# Reshaping a minibinder against an Hpt domain

A histidine on a helix is the signature of Hpt domains, which use it to relay phosphate between signaling proteins. Our target, an Hpt domain-containing protein from Hyphomicrobiales, presents a histidine at the edge of a largely helical site, alongside leucines and charged side chains.

Target sequence: MAEDAAVLNEAHLDRQTMHNEALKVEILSLFVTEADRLLNQVKEAKTSSARGERVHALKGLARNVGAERLALAAARTEERLKAEGCDLAPLEAAVQEVVRYLART

Starting binder, 86 residues: SKKIIQARRRYLLAQMILSYLLVIEDKMTKKEKEKFEEAKDFYEEIGIDFDEVLKEAKKYYNDDKKYEKFFKKLDKKFDKKVKEAA

Predicted starting complex, target first:
């Protein structure tokens, strides 16, 4: 369920980075930069196909780092793009949720 | 050791790049192409066939469970290669 999804699965990320804090910080810094870039590309896309590709890419990035709530928001956005007219606010909110989470640490 | 951490760093960066660029079929930006080439160079440097990685990843990308299973398998290949180099 959505309430079981973490903003960031830190245990997973700690294992991936071999508990090296500098590596974890580097990976998360790159994630934030790329997530923001992909979100902007979603918003700027001129076709439904291009937008769908960038939403799908953002989902992949989120899954890679363990941003589970963002991955769910991206998956829901993918489905809504298929149905017609898409509200990107939930996707944008989920990106900001991760950014705010990281700023507090 | 430092060498193991650096190898893990390169692997994680390559895996991250693959996680989002392999589905962009429309147009990659110049920077995206450069990152994609870096990932390719890394896999080939450690003796993993990048064309096969792409083919398998594309086959399973839309099936979340198979895609995760594929990346776990790739993790094991990476770990084996690092162990052999040690």
């Amino acid at each position: 369920m959505a309430e079981d999804a973490a903003v960031l699965n830190e245990a997973h990320l700690d294992r991936q980075t071999m508990h090296n804090e500098a590596l974890k910080v580097e990976i998360l810094s790159l994630f934030v930069t790329e997530a923001d870039r992909l979100l902007n590309q979603v918003k700027e896309a001129k076709t439904s196909s291009a937008r769908g590709e960038r939403v799908h890419a953002l989902k992949g990035l989120a899954r890679n780092v363990g941003a589970e709530r963002l991955a769910l928001a991206a998956a829901r956005t993918e489905e809504r793009l298929k149905a017609e007219g898409c509200d990107l606010a939930p996707l944008e909110a989920a990106v900001q949720e991760v950014v705010r989470y990281l700023a507090r640490t | 050791s430092k060498k193991i951490i650096q190898a893990r760093r390169r692997y994680l960066l390559a895996q991250m790049i693959l996680s989002y660029l392999l589905v962009i079929e429309d147009k990659m930006t110049k920077k995206e192409k450069e990152k994609f080439e870096e990932a390719k160079d890394f896999y080939e440097e450690i003796g993993i066939d990048f064309d096969e990685v792409l083919k398998e990843a594309k086959k399973y990308y839309n099936d979340d469970k198979k895609y995760e299973k594929f990346f776990k398998k790739l993790d094991k290949k990476f770990d084996k290669k690092v162990k052999e180099a040690a």

All structures and binding effects here come from computational prediction, with no laboratory measurement. Each mutant is built on the best design so far, the incumbent, and replaces it only if predicted to bind better.

## 1. Q15S, Y20M and Y61L

The binder's Gln15 grazes target Gln16 and Asn64. Its Tyr20 hydrogen-bonds to target Glu34 and lies against Leu38, Ala57 and Leu61, while its Tyr61 rests on target His56 and bonds to that backbone.

Predicted binding moves upward, and all three changes carry forward. Ser15 and the nearby Ser19 now hydrogen-bond to target Asn64. Met20 fits against target Glu34, Leu38 and Leu61, while the binder's new Leu61 only brushes the histidine. Flexible methionine may suit the leucine patch, though no change can claim sole credit.

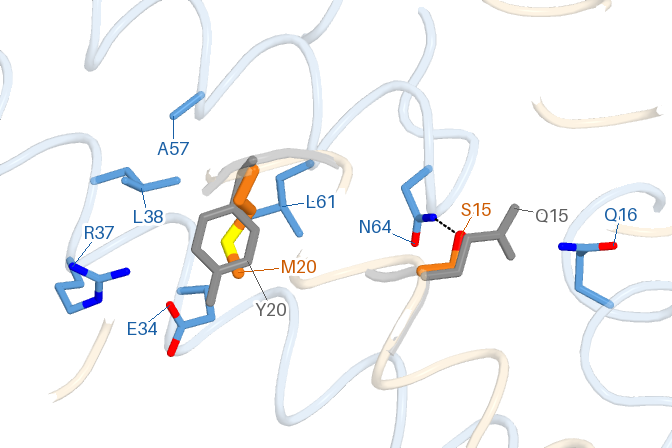
Y20M and Q15S, with old side chains in gray, new ones in orange, and target residues including Glu34, Leu38, Leu61 and Asn64 in blue. These views use one predicted model apiece and draw its polar contacts as dashes; only those that persist from model to model count as bonds in the text.

## 2. L12Q and I24A

Leu12, on the binder's first helix, nestles among target Gln16, Thr17, Leu23 and Ile27. Ile24, in the following loop, leans on target Arg54.

The computed verdict is a severely impaired binder. Gln12 keeps only Gln16 and Ile27, and Ala24 hardly reaches the target. Lost hydrophobic packing at either position could be responsible.

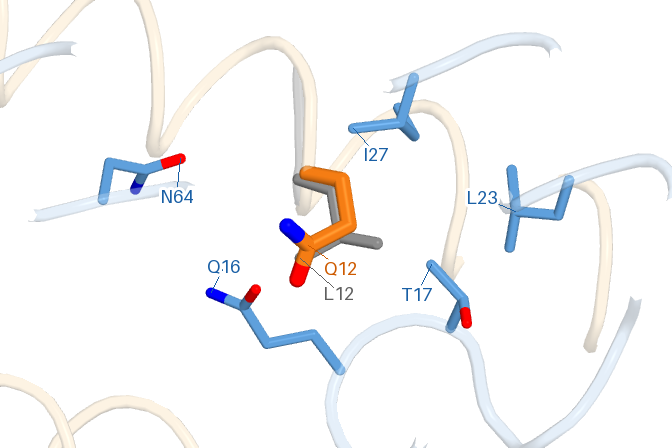
L12Q beside target Gln16, Thr17, Leu23 and Ile27.

## 3. M20K and K77E

The binder's Met20 covers the target's leucine patch; its Lys77 has no lasting contact.

Predicted affinity is far lower than the incumbent's. Lys20 forms a salt bridge with target Glu34 but leaves Leu61, and the binder's Glu32 loses target Arg37. Glu77 makes no stable contact, so charge on the greasy patch is the likelier culprit.

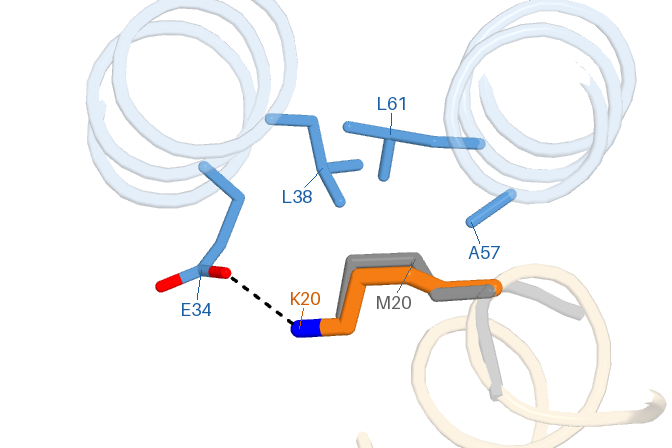
M20K near target Glu34, Leu38 and Leu61.

## 4. R8Y and V23N

The binder's Arg8 hydrogen-bonds to target Gln16 and lies along Met18. Its Val23 touches target His56.

Against the incumbent, this mutant loses heavily on predicted affinity. The model cannot place it reliably, so there are no new contacts to explain the loss.

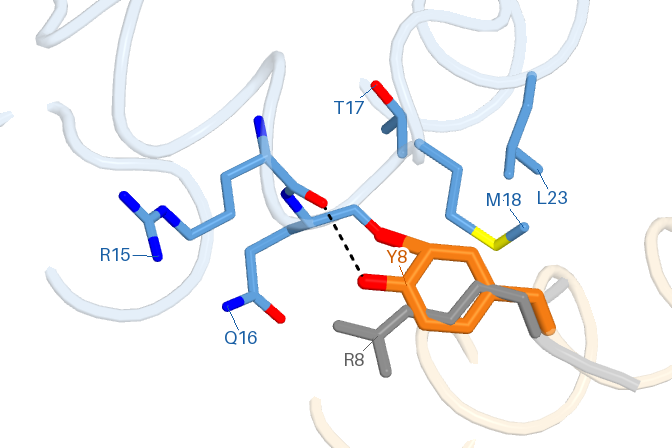
R8Y with target Gln16, Thr17 and Met18.

## 5. I4A and E32D

The binder's Ile4 sits against target Met18. Glu32, on its second helix, forms salt bridges with target Arg37 and Arg54.

The mutant is expected to hold the target much less firmly. Ala4 scarcely meets Met18, Asp32 pairs only with Arg37, and the backbone bond from binder Lys27 to Arg54 disappears. Aspartate keeps the charge but may be too short to bridge both arginines; the shrinkage at position 4 may also cost.

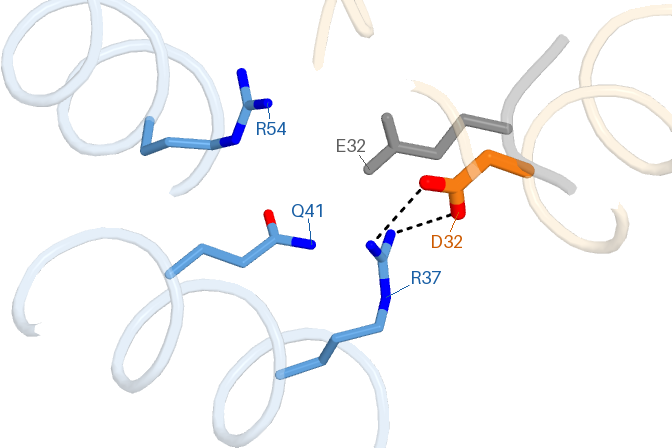
E32D with target Arg37, Gln41 and Arg54.

## 6. R9L, S19V and M20W

The binder's Arg9 pairs with target Glu26 and touches Leu23. Its Ser19 lies against target Gly60 and bonds to Asn64, next to Met20 on the leucine patch.

The modelled complex seems far more loosely bound, and no dependable pose emerges. A lost salt bridge or crowding by the larger side chains are possible causes.

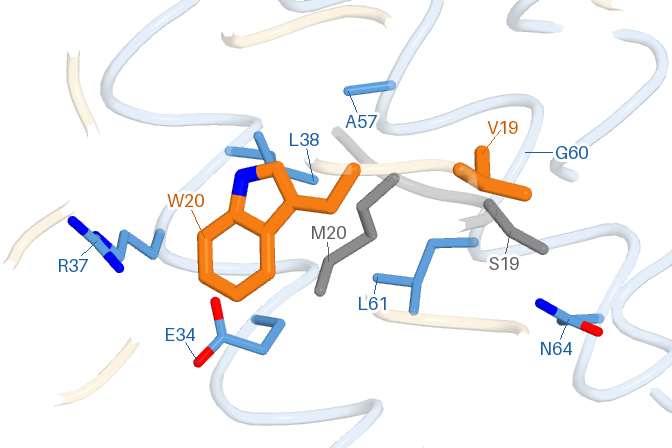
M20W and S19V near target Leu38, Gly60, Leu61 and Asn64.

## 7. S19I, I24L and E32R

These changes replace the binder's Ser19 at target Gly60 and Asn64, Ile24 at Arg54, and Glu32 at both arginines.

Predicted binding heads sharply downward. Ile19 adds contact with target Leu61, but binder Ser15 loses its bond to Asn64 and Leu24 makes only glancing contact. Arg32 turns to target Glu34, plausibly repelled by the arginines.

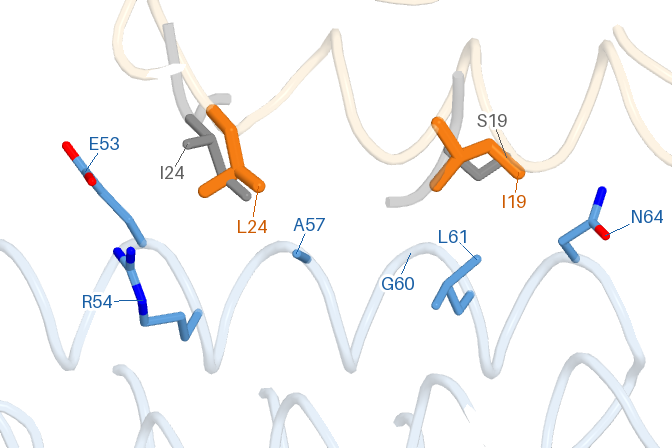
S19I and I24L with target Glu53, Arg54, Gly60, Leu61 and Asn64.

## 8. L13F and M20Q

The binder's Leu13 skims target Ile27 and Leu30, while its Met20 contacts target Glu34, Leu38 and Leu61.

The prediction is an impaired binder. Phe13 settles against target Glu26, Ile27 and Leu30. Gln20 hydrogen-bonds to target Glu34 and Arg37 but gives up Leu61. As with lysine, polar bonds may not repay lost hydrophobic cover.

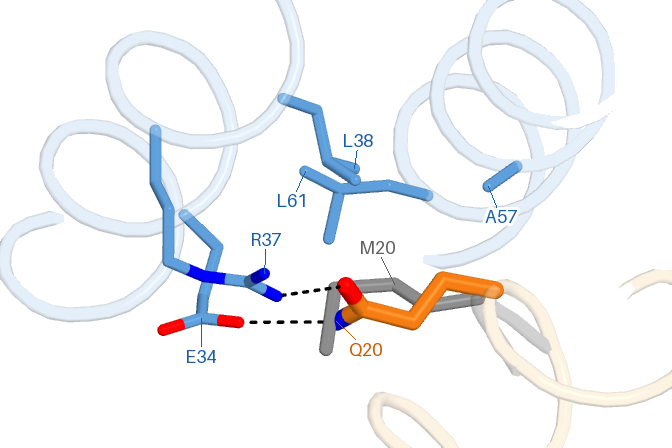
M20Q among target Glu34, Arg37, Leu38, Ala57 and Leu61.

## 9. E32N and D75F

The binder's Glu32 bridges the two target arginines, and its Asp75 just brushes target Gln16.

Computed affinity is much lower than the incumbent's. The binder shifts, Asn32 moves to target Leu30 and Glu34, and Phe75 finds no steady partner. Losing the acid probably removes an anchor.

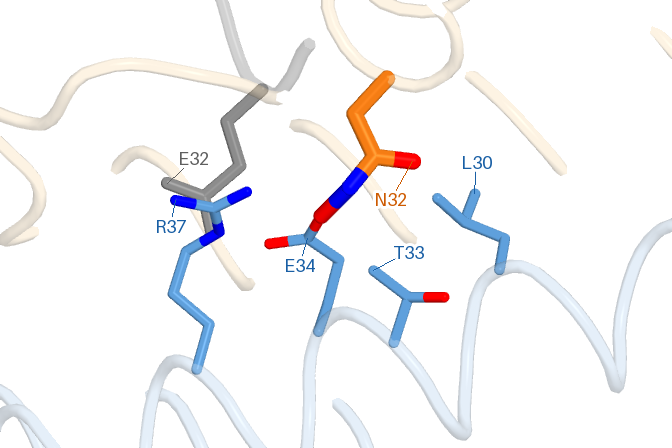
E32N near target Leu30, Glu34 and Arg37, with the old binder overlaid on the new pose.

## 10. S15F and M20Y

The binder's Ser15 hydrogen-bonds to target Asn64, and its Met20 occupies the leucine patch.

This mutant loses badly to the incumbent on predicted affinity. Tyr20 recovers its original contacts, but Phe15 cannot make serine's bond, and binder Ser19 leaves target Gly60. Bulky rings may keep the helix from seating closely.

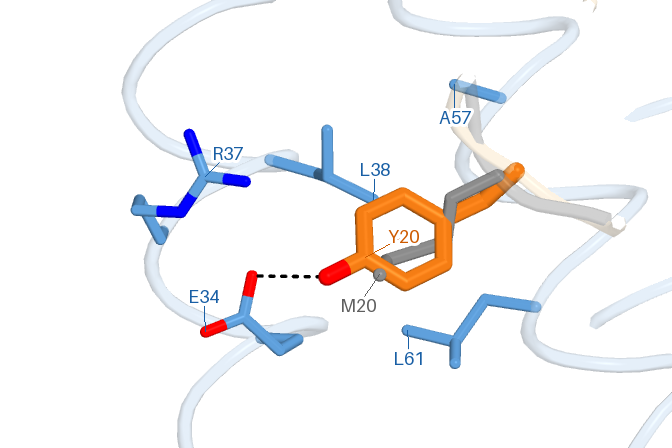
M20Y with target Glu34, Leu38, Ala57 and Leu61.

## 11. L61V and F71M

The binder's Leu61, in a loop, grazes target His56. Its Phe71 has no persistent target contact.

The mutant is predicted to hold the target more firmly and becomes the incumbent. Val61 now rests against His56, although binder Ser19 loses its bond to target Asn64. Compact valine may fit the ring better, but Met71, still without steady contact, could act through the binder's fold.

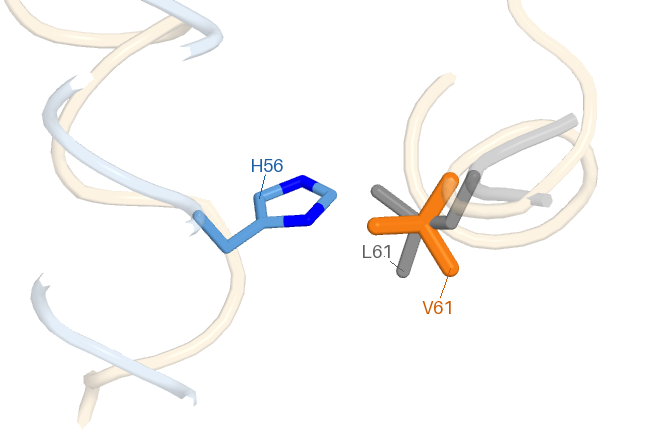
L61V beside target His56.

## 12. S15M and E32Y

The binder's Ser15 bonds to target Asn64, and its Glu32 pairs with target Arg37 and Arg54.

The complex seems much more loosely bound in the prediction, with no trustworthy placement. Removing both polar anchors is a plausible cause.

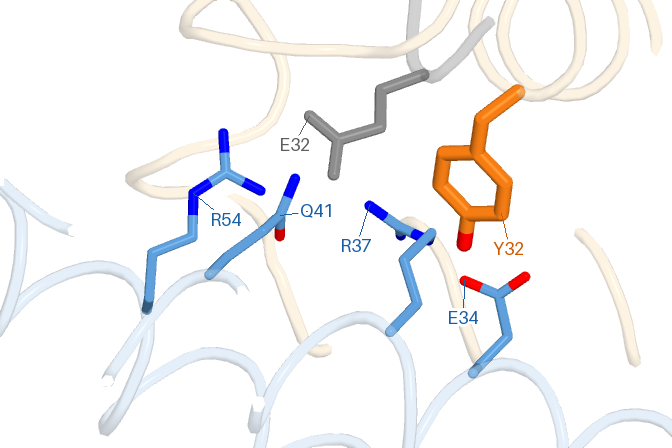
E32Y, overlaid on the earlier design's pose, near target Arg37 and Arg54.

## 13. M16R and E68D

The binder's Met16 lies against target Leu30 and Leu61. Glu68, on its fourth helix, pairs with target Arg63.

Predicted binding shows no clear movement, so the incumbent stays. Arg16 lies against target Phe31 and Leu61 and bonds to the backbone of Ile27, while Asp68 keeps the salt bridge. Arginine's long carbon stem may stand in for methionine.

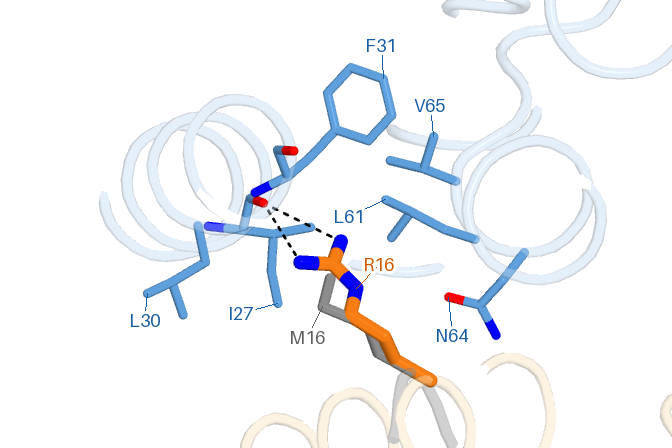
M16R among target Ile27, Leu30, Phe31 and Leu61.

## 14. S15E and E32Q

Again the changes fall on the binder's Ser15, bonded to target Asn64, and Glu32, held by the target arginines.

The computed verdict is a greatly impaired binder. Glu15 touches Asn64 without bonding, and Gln32 has no stable contact. Glutamine has nearly glutamate's shape, which suggests that charge matters here, though position 15 may share the blame.

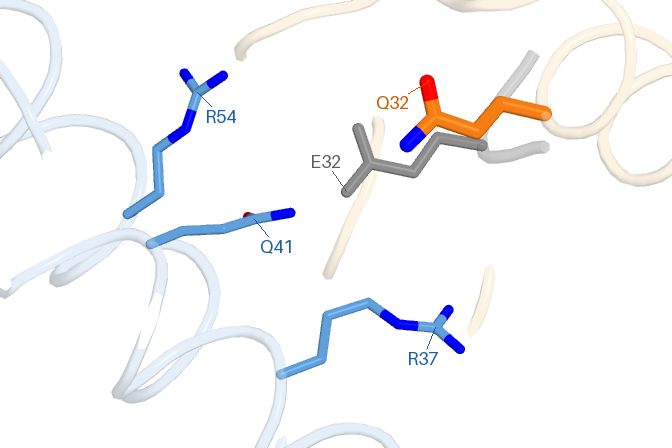
E32Q with target Arg37, Gln41 and Arg54.

## 15. L22F and D26N

Neither the binder's Leu22, ending the first helix, nor its loop residue Asp26 steadily contacts the target.

Predicted affinity is higher, making this mutant the incumbent. Phe22 meets target His56, and Asn26 hydrogen-bonds to target Ser49 and Glu53 while touching Ala50. Binder Glu25 and Val61 gain backbone bonds to Glu53 and His56, respectively. Removing a negative charge probably lets the loop approach Glu53, and the new ring may help too.

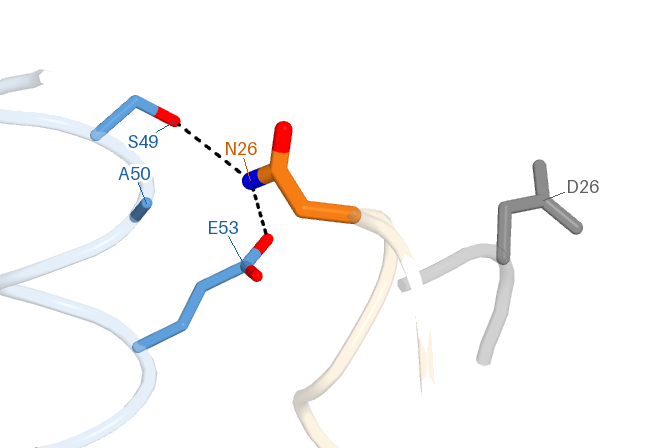
D26N with target Ser49, Ala50 and Glu53, the old binder overlaid on the new pose.

## 16. I5N and E32Q

The binder's Ile5 touches target Met18 and Asn20. Its Glu32 now bonds to target Gln41 as well as both arginines.

The mutant loses to the incumbent by a wide margin in predicted affinity. Its pose is too uncertain to read, but the result echoes the earlier replacements of Glu32.

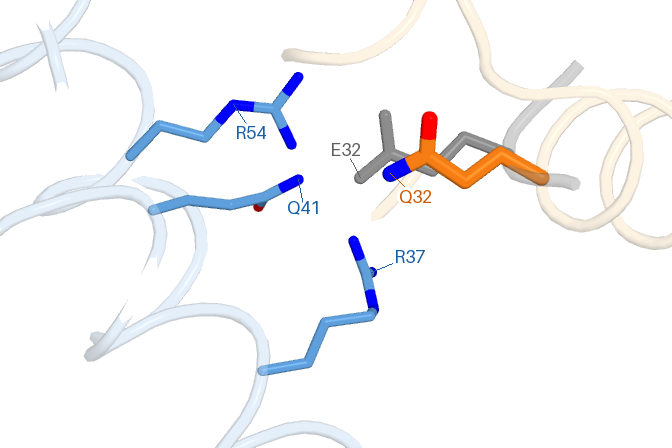
E32Q, overlaid on the earlier design's pose, near target Arg37, Gln41 and Arg54.

## 17. R8K and V23A

The binder's Arg8 bonds to target Gln16 and touches Met18; its Val23 contacts target Glu53 and His56.

The mutant is expected to hold the target about as firmly, and the incumbent remains. Lys8 lies against Gln16 and Met18 without hydrogen bonds, and Ala23 keeps His56. Those bonds thus appear dispensable, and the loss in mutant 4 may reflect a poor fit of tyrosine or asparagine.

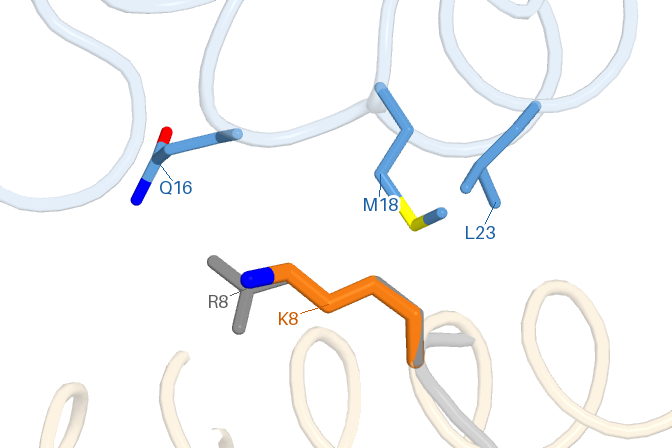
R8K beside target Gln16, Met18 and Leu23.

## 18. R9W and E68D

The binder's Arg9 pairs with target Glu26 and touches Leu23, while its Glu68 pairs with target Arg63.

The modelled complex seems far more loosely bound. Trp9 covers target Leu23, Glu26 and Ile27 but forfeits the salt bridge, and binder Ile5 and Phe22 lose their packing. Asp68 keeps its partner and appeared in the tie of mutant 13, so R9W is the likelier cause.

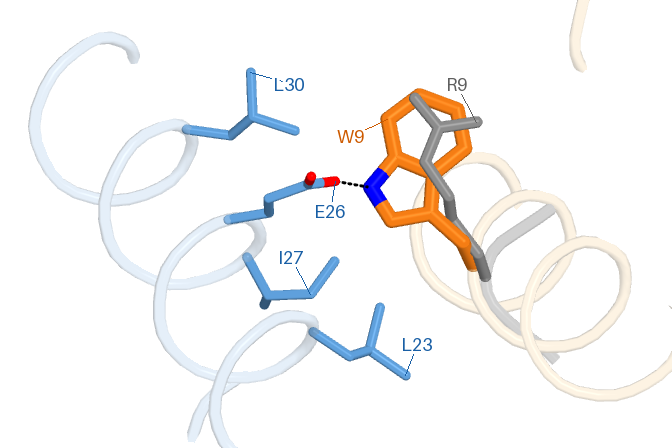
R9W with target Leu23, Glu26, Ile27 and Leu30.

## What the predictions favor

The best design is mutant 15, which carries Q15S, Y20M, L22F, D26N, Y61V and F71M. It is predicted to bind far better than the start, with a confidently modelled interface.

Final sequence: SKKIIQARRRYLLASMILSMLFVIENKMTKKEKEKFEEAKDFYEEIGIDFDEVLKEAKKYVNDDKKYEKFMKKLDKKFDKKVKEAA

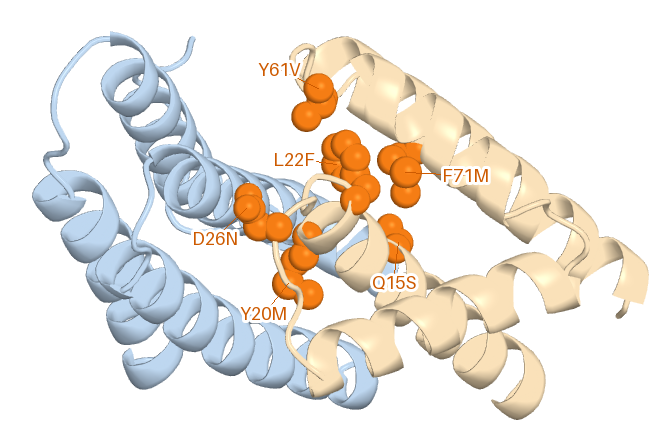
The final complex, with the target in pale blue, the binder in pale orange, and side chains that differ from the start as orange spheres.

Because changes always came in groups, preferences at single positions are inferences. Along the binder's first helix, the predictions favor hydrophobic Ile4 and Ile5 at target Met18, Leu12 at target Leu23 and Ile27, and flexible Met20 on target Leu38 and Leu61. Small serines at binder positions 15 and 19 suit target Asn64 and Gly60.

Charge appears to anchor the edges: binder Glu32 between target Arg37 and Arg54, binder Arg9 at target Glu26, and acids at binder positions 64 and 68 by target Arg63. Binder Phe22 and Val61 flank the histidine, while Ile24 and neutral Asn26 settle the loop against target Arg54 and Glu53.

Binder positions 8, 16, 23 and 68 tolerate some substitution. The predictions argue against replacing Glu32 or Arg9, enlarging the serines, trimming the hydrophobic contacts at positions 4 and 24, or putting polar or aromatic side chains at position 20.